Editing a nanobody against Csm2

The target was Csm2, a protein associated with type III-A CRISPR systems, from a Candidatus Bathyarchaeota archaeon. The sequence used may be just one domain of it.

Target sequence: MEDSRFRDLLELIVKGDLKTLEAILPRLKSEVSSDREKGYLKAIEGIILSLKKDSPNLYVKMVYTMDRASIEREIENIKRIFLERPRLLSDEFQEGFFTCIIDFMKVLSSSR

Starting nanobody: EVQLVESGGGLVQAGGSLRLSCAASGSDYRSELRRWYRQAPGKQRELVASIYGDDYADYVDSVKGRFTISRDNAENTLYLQMNSLKPEDTAVYYCWDMDFENFGNFYWGQGTQVTVSS

Numbering runs sequentially along each chain, without an antibody scheme. All structures and effects on binding were computed with a model, not measured.

The site was mostly helical. On one side, the target offered the charged and polar R73, E74, N77, R80 and R85 beside the hydrophobic I81 and F82, which the nanobody met with CDR1 and CDR2. On the other, CDR3 lay against the target's N57, L58, Y59 and M62 and reached toward F97 and F98. In each round, a script edited the best design so far, which we will call the template, and the variant was compared with it.

Round 1. We began with Y52L in CDR2, and the calculation disfavored it. The tyrosine had hydrogen-bonded to the target's E74 and N77 while resting against N77 and I81. Leucine is hydrophobic but cannot make those bonds, which may explain the loss. The variant could not be placed reliably on the target, so its own contacts were unknown.

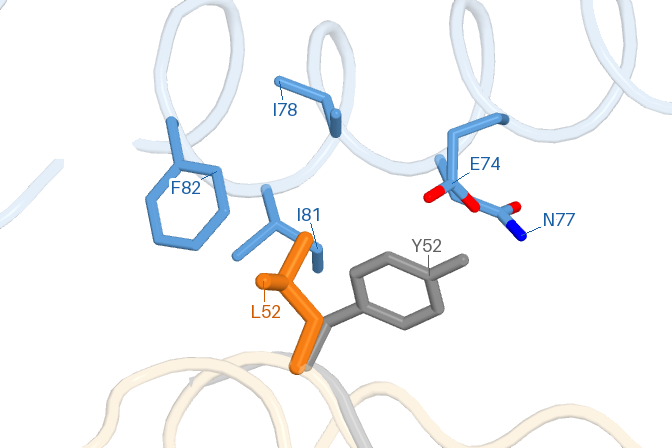
Y52L overlaid on the template's pose, with the old side chain in gray, the new one in orange and the target's E74, N77, I78, I81 and F82 in blue. Dashes in these pictures mark polar contacts in a single prediction; the text counts only contacts that most of the models share.

Round 2. The pair Y56Q+F106I underperformed in silico. In CDR2, Y56 had lain against the target's N77, R80 and I81 and hydrogen-bonded to R80. In CDR3, F106 had covered the target's N57, L58, Y59 and M62, with a backbone-to-backbone hydrogen bond to N57. Both aromatic rings went at once and no dependable pose emerged, so neither edit could be singled out.

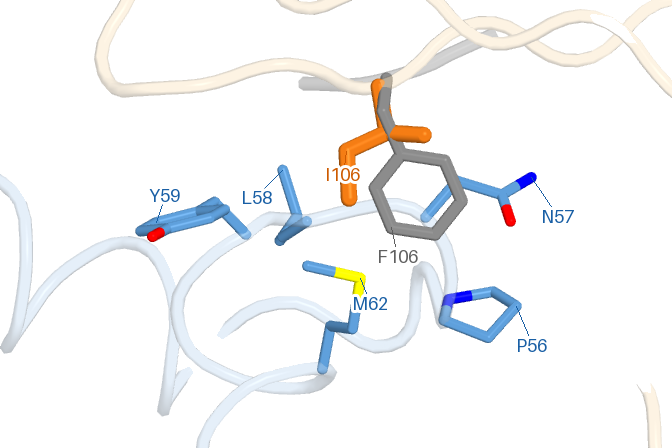
F106I beside the target's P56, N57, L58, Y59 and M62.

Round 3. Next came Y56S+D58N, which the calculation disfavored. D58, in CDR2, had formed a salt bridge with the target's R73 and a hydrogen bond with N77. Asparagine keeps the shape without the charge, and serine is too short to replace the ring at 56. Either change might have hurt, but the modelled complex was too uncertain to say.

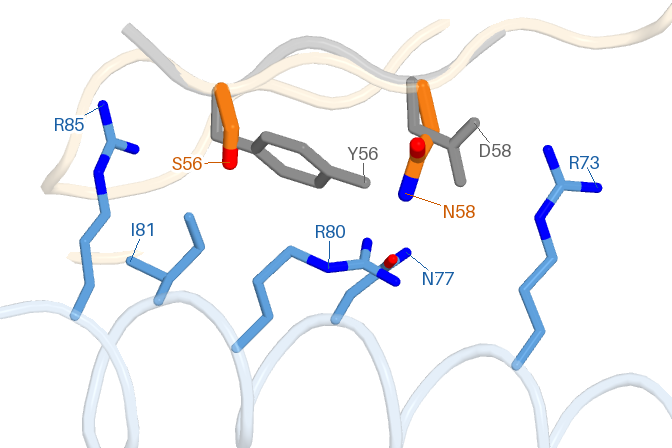
Y56S+D58N laid onto the template's pose near the target's R73, N77, R80, I81 and R85.

Round 4. D55W, also in CDR2, underperformed the template in silico. The aspartate had paired with the target's R85. Tryptophan can stack on an arginine, but no trustworthy pose supported that here, and giving up the salt bridge was a plausible cost.

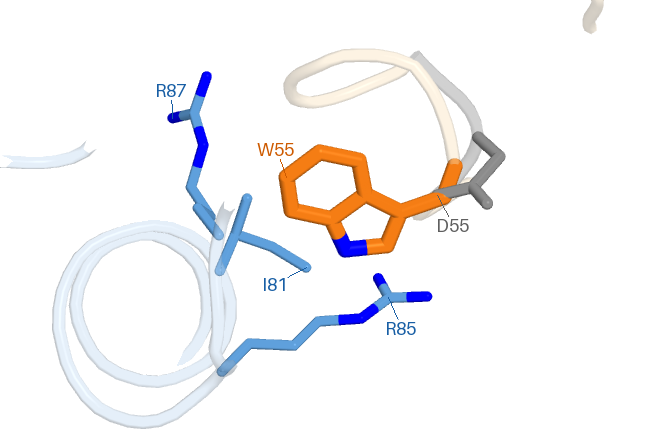
D55W superimposed on the template's pose, with the target's I81, R85 and R87.

Round 5. With Y52H, the calculation again favored the template. Histidine is aromatic and can hydrogen-bond, but it is shorter than tyrosine. Its placement remained unresolved; perhaps it could not reach the target's E74 and N77 while also covering I81.

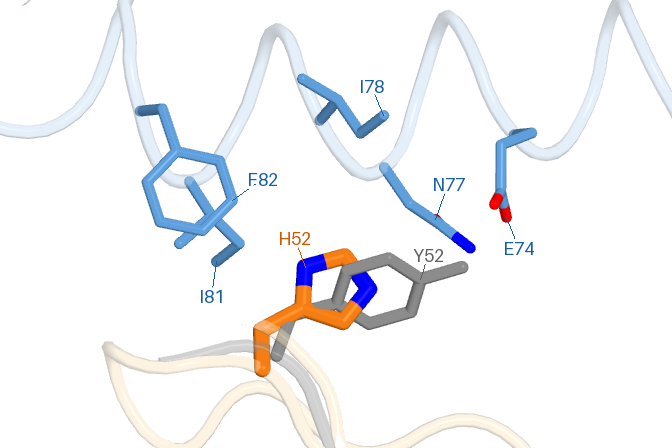
Y52H in the template's pose, among the target's E74, N77, I78, I81 and F82.

Round 6. F106R was disfavored by the calculation. It put a positive charge where phenylalanine had sat against the target's L58, Y59 and M62. The new contacts could not be established, but burying a charge on such a nonpolar patch would likely be costly.

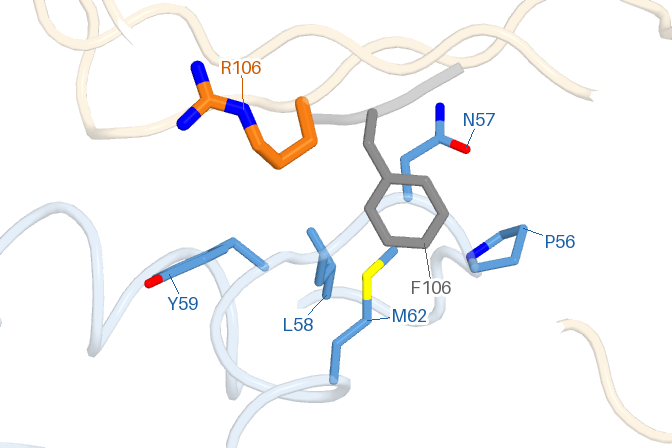
F106R next to the target's P56, N57, L58, Y59 and M62.

Round 7. Together, R35I+F103K underperformed in silico. R35 in CDR1 had made a salt bridge to the target's E74. F103 in CDR3 had leaned on the target's K42, G46 and F97, with its backbone hydrogen-bonded to S50. The variant removed an ion pair and may have brought a lysine near K42, though without a credible pose the two effects stayed entangled.

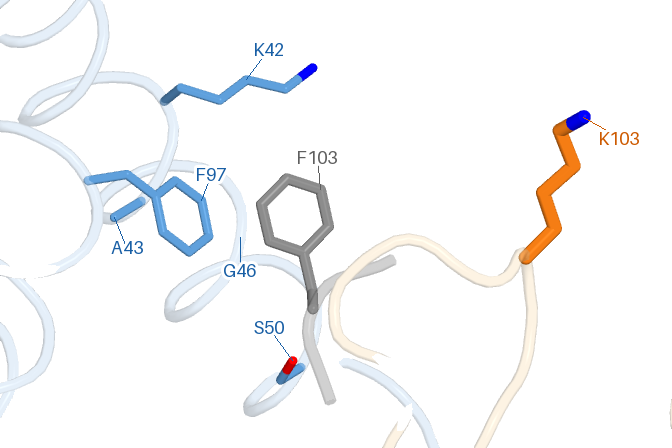
F103K placed on the template's pose by the target's K42, A43, G46, S50 and F97.

Round 8. The calculation disfavored E32Q+Y56H. E32, in CDR1, had rested on the target's F82, and glutamine offered a similar shape without the charge. Histidine offered a smaller ring for the target's N77, R80 and I81. Modest as both edits looked, the model settled on no clear arrangement.

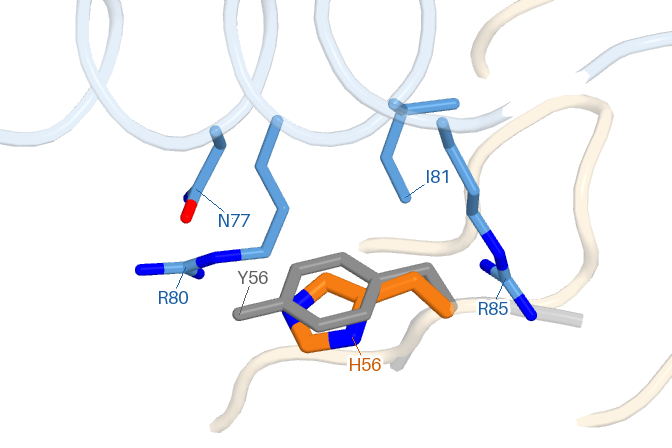
Y56H overlaid on the template's pose, with the target's N77, R80, I81 and R85.

Round 9. E32D+Y52F also underperformed in silico, and its docking was uncertain. Aspartate shortened the side chain that had touched the target's F82, while phenylalanine removed the hydroxyl available to E74 and N77. That fit a role for the hydroxyl at 52, although the accompanying edit prevented a clean test.

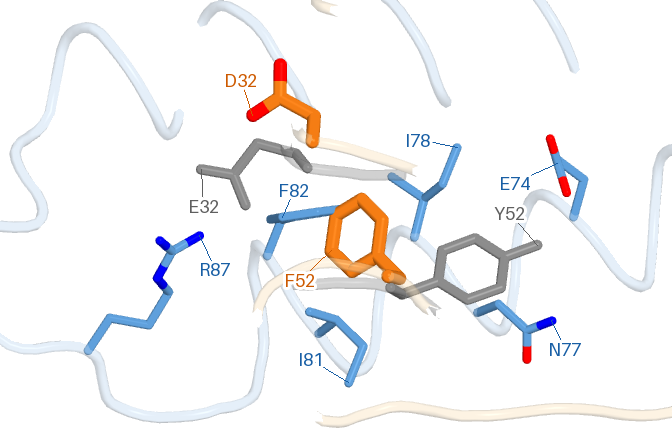
Y52F and E32D laid onto the template's pose near the target's E74, N77, I78, I81, F82 and R87.

Round 10. G104E, in CDR3, was disfavored by the calculation. The glycine's backbone had hydrogen-bonded to the backbone of the target's Y59. Such a close approach may leave little room for a side chain, or need a conformation that glycine adopts most easily. No reliable structure was available to check either idea.

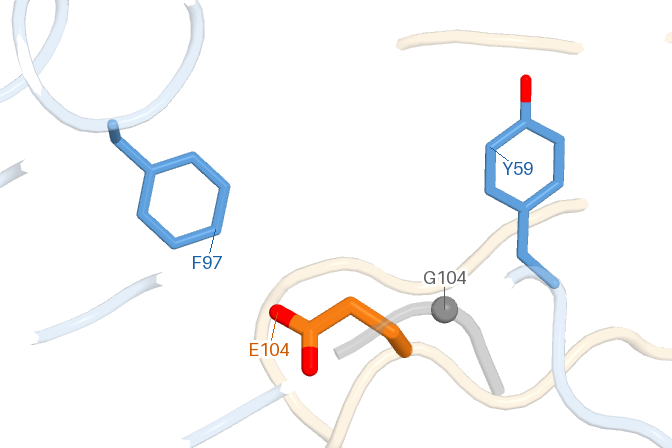
G104E superimposed on the template's pose beside the target's Y59 and F97.

Round 11. For R30T+Y56K, the result was a variant that underperformed in silico. R30 in CDR1 had no consistent contact with the target, whereas lysine at 56 traded a well-packed ring for a positive charge near the target's R80. That made Y56K the likelier cause, but it was not isolated and the binding geometry stayed in doubt.

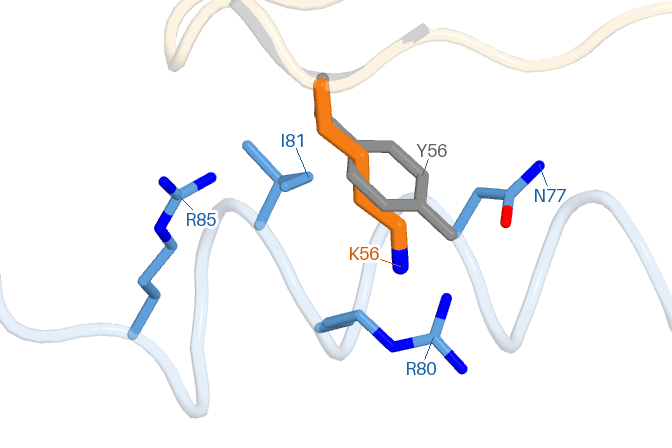
Y56K in the template's pose, facing the target's N77, R80, I81 and R85.

Round 12. F106M was favored by the calculation and became the template. Methionine kept the backbone bond to the target's N57 and the packing against N57, L58, Y59 and M62. Elsewhere, the binder's Y56 stopped packing against the target's N77, and its F103 left F97. The contacts alone did not explain the gain; a flexible, uncharged side chain may simply have fitted more easily than the rigid ring.

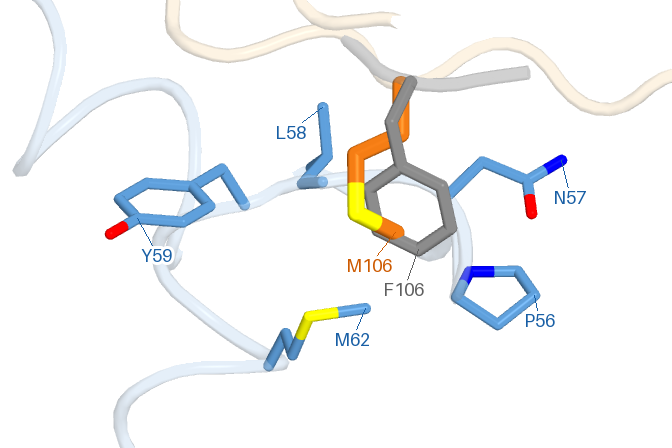
F106M against the target's P56, N57, L58, Y59 and M62.

Round 13. On this template, E32W+D58Q underperformed in silico. Tryptophan brought a large ring to the position beside the target's F82, while glutamine removed the charge that had paired with R73. Crowding or the lost salt bridge could have been responsible, and the prediction was too unsure to distinguish them.

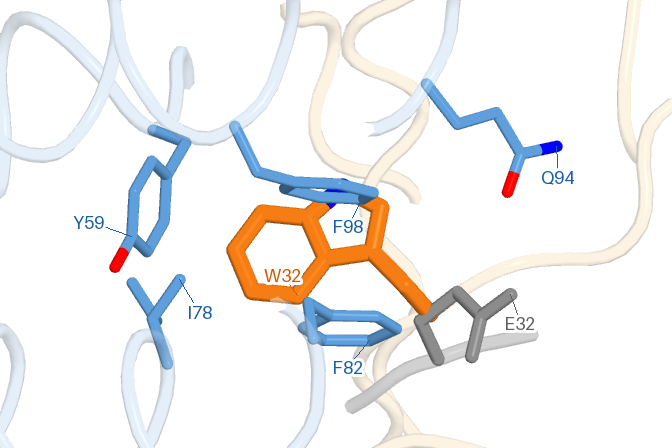
E32W with the target's Y59, I78, F82, Q94 and F98.

Round 14. The calculation disfavored F103T. In this template, the phenylalanine lay on the target's E45, G46 and L49, its backbone still bonded to S50. Threonine would cover less of that surface, and its branched side chain might also restrict the loop. With no convincing pose, the cause remained open.

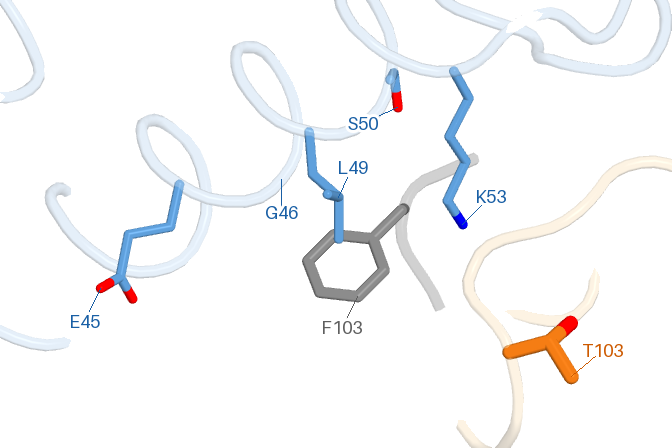
F103T overlaid on the template's pose near the target's E45, G46, L49, S50 and K53.

Round 15. Y52L returned, now alongside M106, and underperformed in silico as before. The tyrosine had still been bonded to the target's E74 and N77, and leucine again yielded no well-defined complex. The change in CDR3 had apparently not made those CDR2 contacts dispensable.

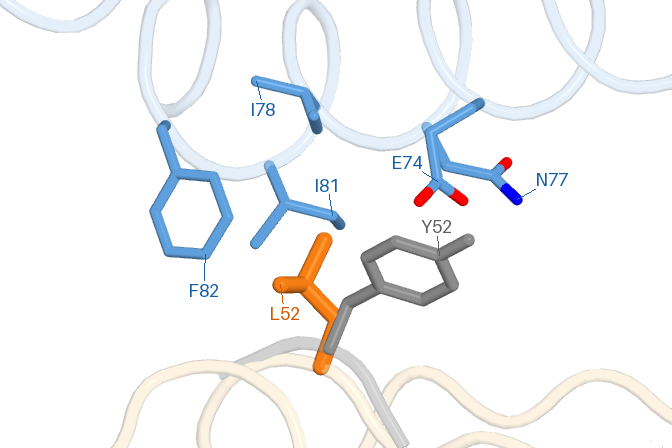
Y52L laid onto the template's pose among the target's E74, N77, I78, I81 and F82.

Round 16. E32D+M98F was strongly disfavored by the calculation. The binder's E32 had touched the target's F82, and its M98, in CDR3, had packed against the target's Y59. Shortening one side chain while enlarging and stiffening the other may have spoiled the fit. The pose was unreliable, and neither edit was tried alone.

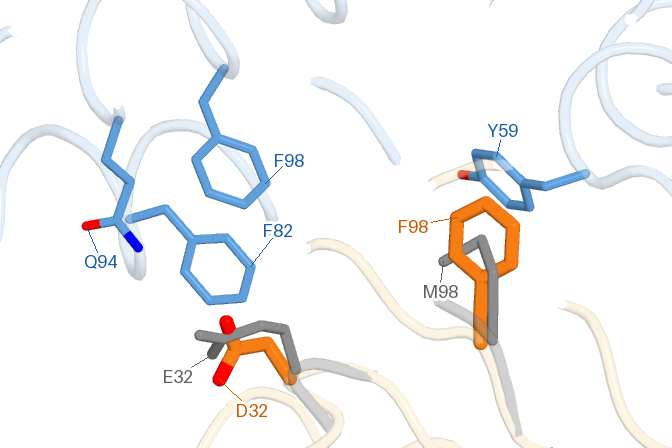
E32D+M98F superimposed on the template's pose, with the target's Y59, F82, Q94 and F98.

Round 17. The CDR2 pair D55G+Y59E underperformed in silico. Glycine removed the salt bridge to the target's R85. The binder's own Y59 had only grazed the target's R73, and although glutamate might pair with that arginine, no firm pose showed it doing so. As in round 4, losing D55 accompanied a poorer prediction.

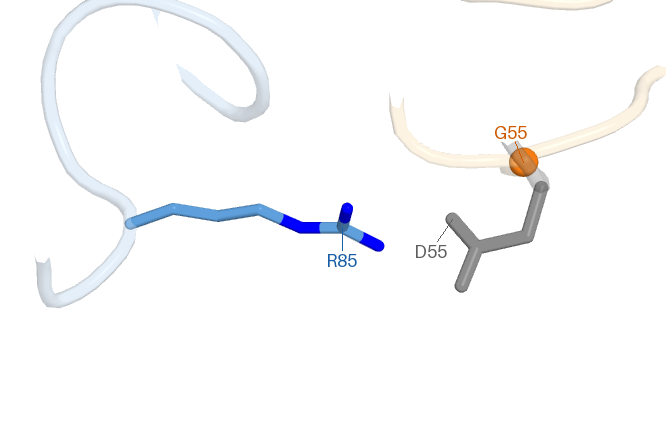
D55G placed on the template's pose beside the target's R85.

Round 18. F103G+M106T outperformed the template by a wide margin in silico and replaced it. Glycine gave up the packing on the target's E45, G46 and L49 and the bond to S50, only brushing K42, G46, L58 and F97. Threonine kept the backbone bond to the target's N57, with its packing narrowed to L58 and Y59.

The gains appeared elsewhere: the binder's E32 now packed against the target's Q94, L33 against Y59, and Y52 against E74. The binder's F100, meanwhile, left the target's Y59 and F98. A slimmer, more flexible CDR3 may have let the whole nanobody settle differently, but the credit belonged to the pair, since neither edit was tested separately.

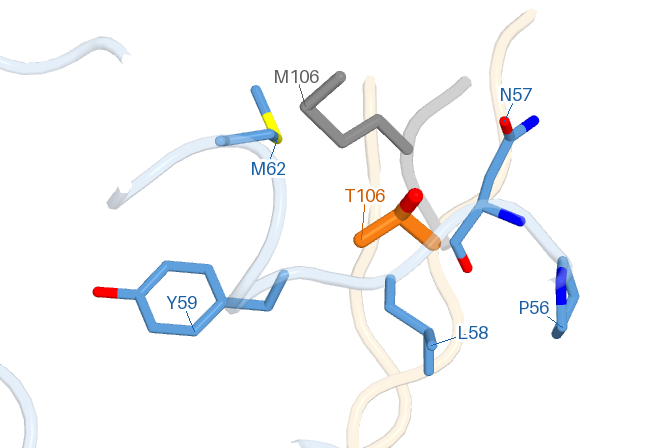
M106T next to the target's P56, N57, L58, Y59 and M62.

Round 19. The calculation heavily disfavored Y52I+G53S. By now, Y52 hydrogen-bonded to the target's E74 and N77 and packed against both, as well as I81 and F82. G53, next to it in CDR2, lightly touched I81 and F82. Isoleucine removed the ring and hydroxyl, and serine may have added crowding, though the variant could not be positioned with any certainty.

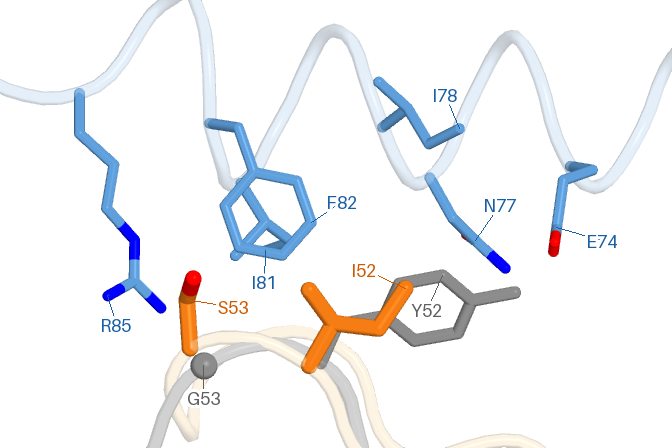
Y52I+G53S overlaid on the template's pose near the target's E74, N77, I78, I81, F82 and R85.

The best design overall was the template from round 18. It differed from the start by F103G+F106T, far outperformed it in silico, and had a confidently predicted interface.

Final nanobody: EVQLVESGGGLVQAGGSLRLSCAASGSDYRSELRRWYRQAPGKQRELVASIYGDDYADYVDSVKGRFTISRDNAENTLYLQMNSLKPEDTAVYYCWDMDFENGGNTYWGQGTQVTVSS

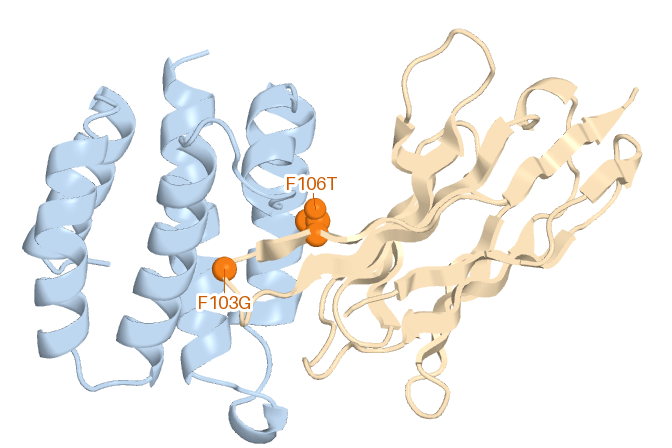
The whole final complex, with the target in pale blue, the binder in pale orange and the side chains that differ from the start as orange spheres.

So what did this target want? On the polar side, the predictions favored tyrosine at binder position 52, with hydrogen bonds to the target's E74 and N77 and a ring against I81 and F82. Every variant replacing it underperformed. They also favored keeping the binder's Y56 against the target's R80 and I81, and the salt bridges from binder R35, D55 and D58 to target E74, R85 and R73, respectively. The evidence for R35, Y56 and D58 was weaker, because they were only edited in pairs, as was E32, which ended against the target's F82 and Q94.

On the other side, the favored design surrounded the target's Y59 and M62 with hydrophobic side chains from the binder's L33, Y37, W96, M98 and W108, while F100 met the target's F93, Q94 and F97. Of these binder residues, only M98 was ever edited. Backbone bonds tied the binder's G104 to the target's Y59 and its T106 to N57.

The predictions favored keeping glycine at 104 and an uncharged side chain at 106, either methionine or, better still, threonine combined with glycine at 103. They argued against arginine at 106, glutamate at 104, threonine alone at 103, and removing the charges that complement the target. Above all, they favored preserving the polar contacts of CDR1 and CDR2 while trimming CDR3 at 103 and 106 together.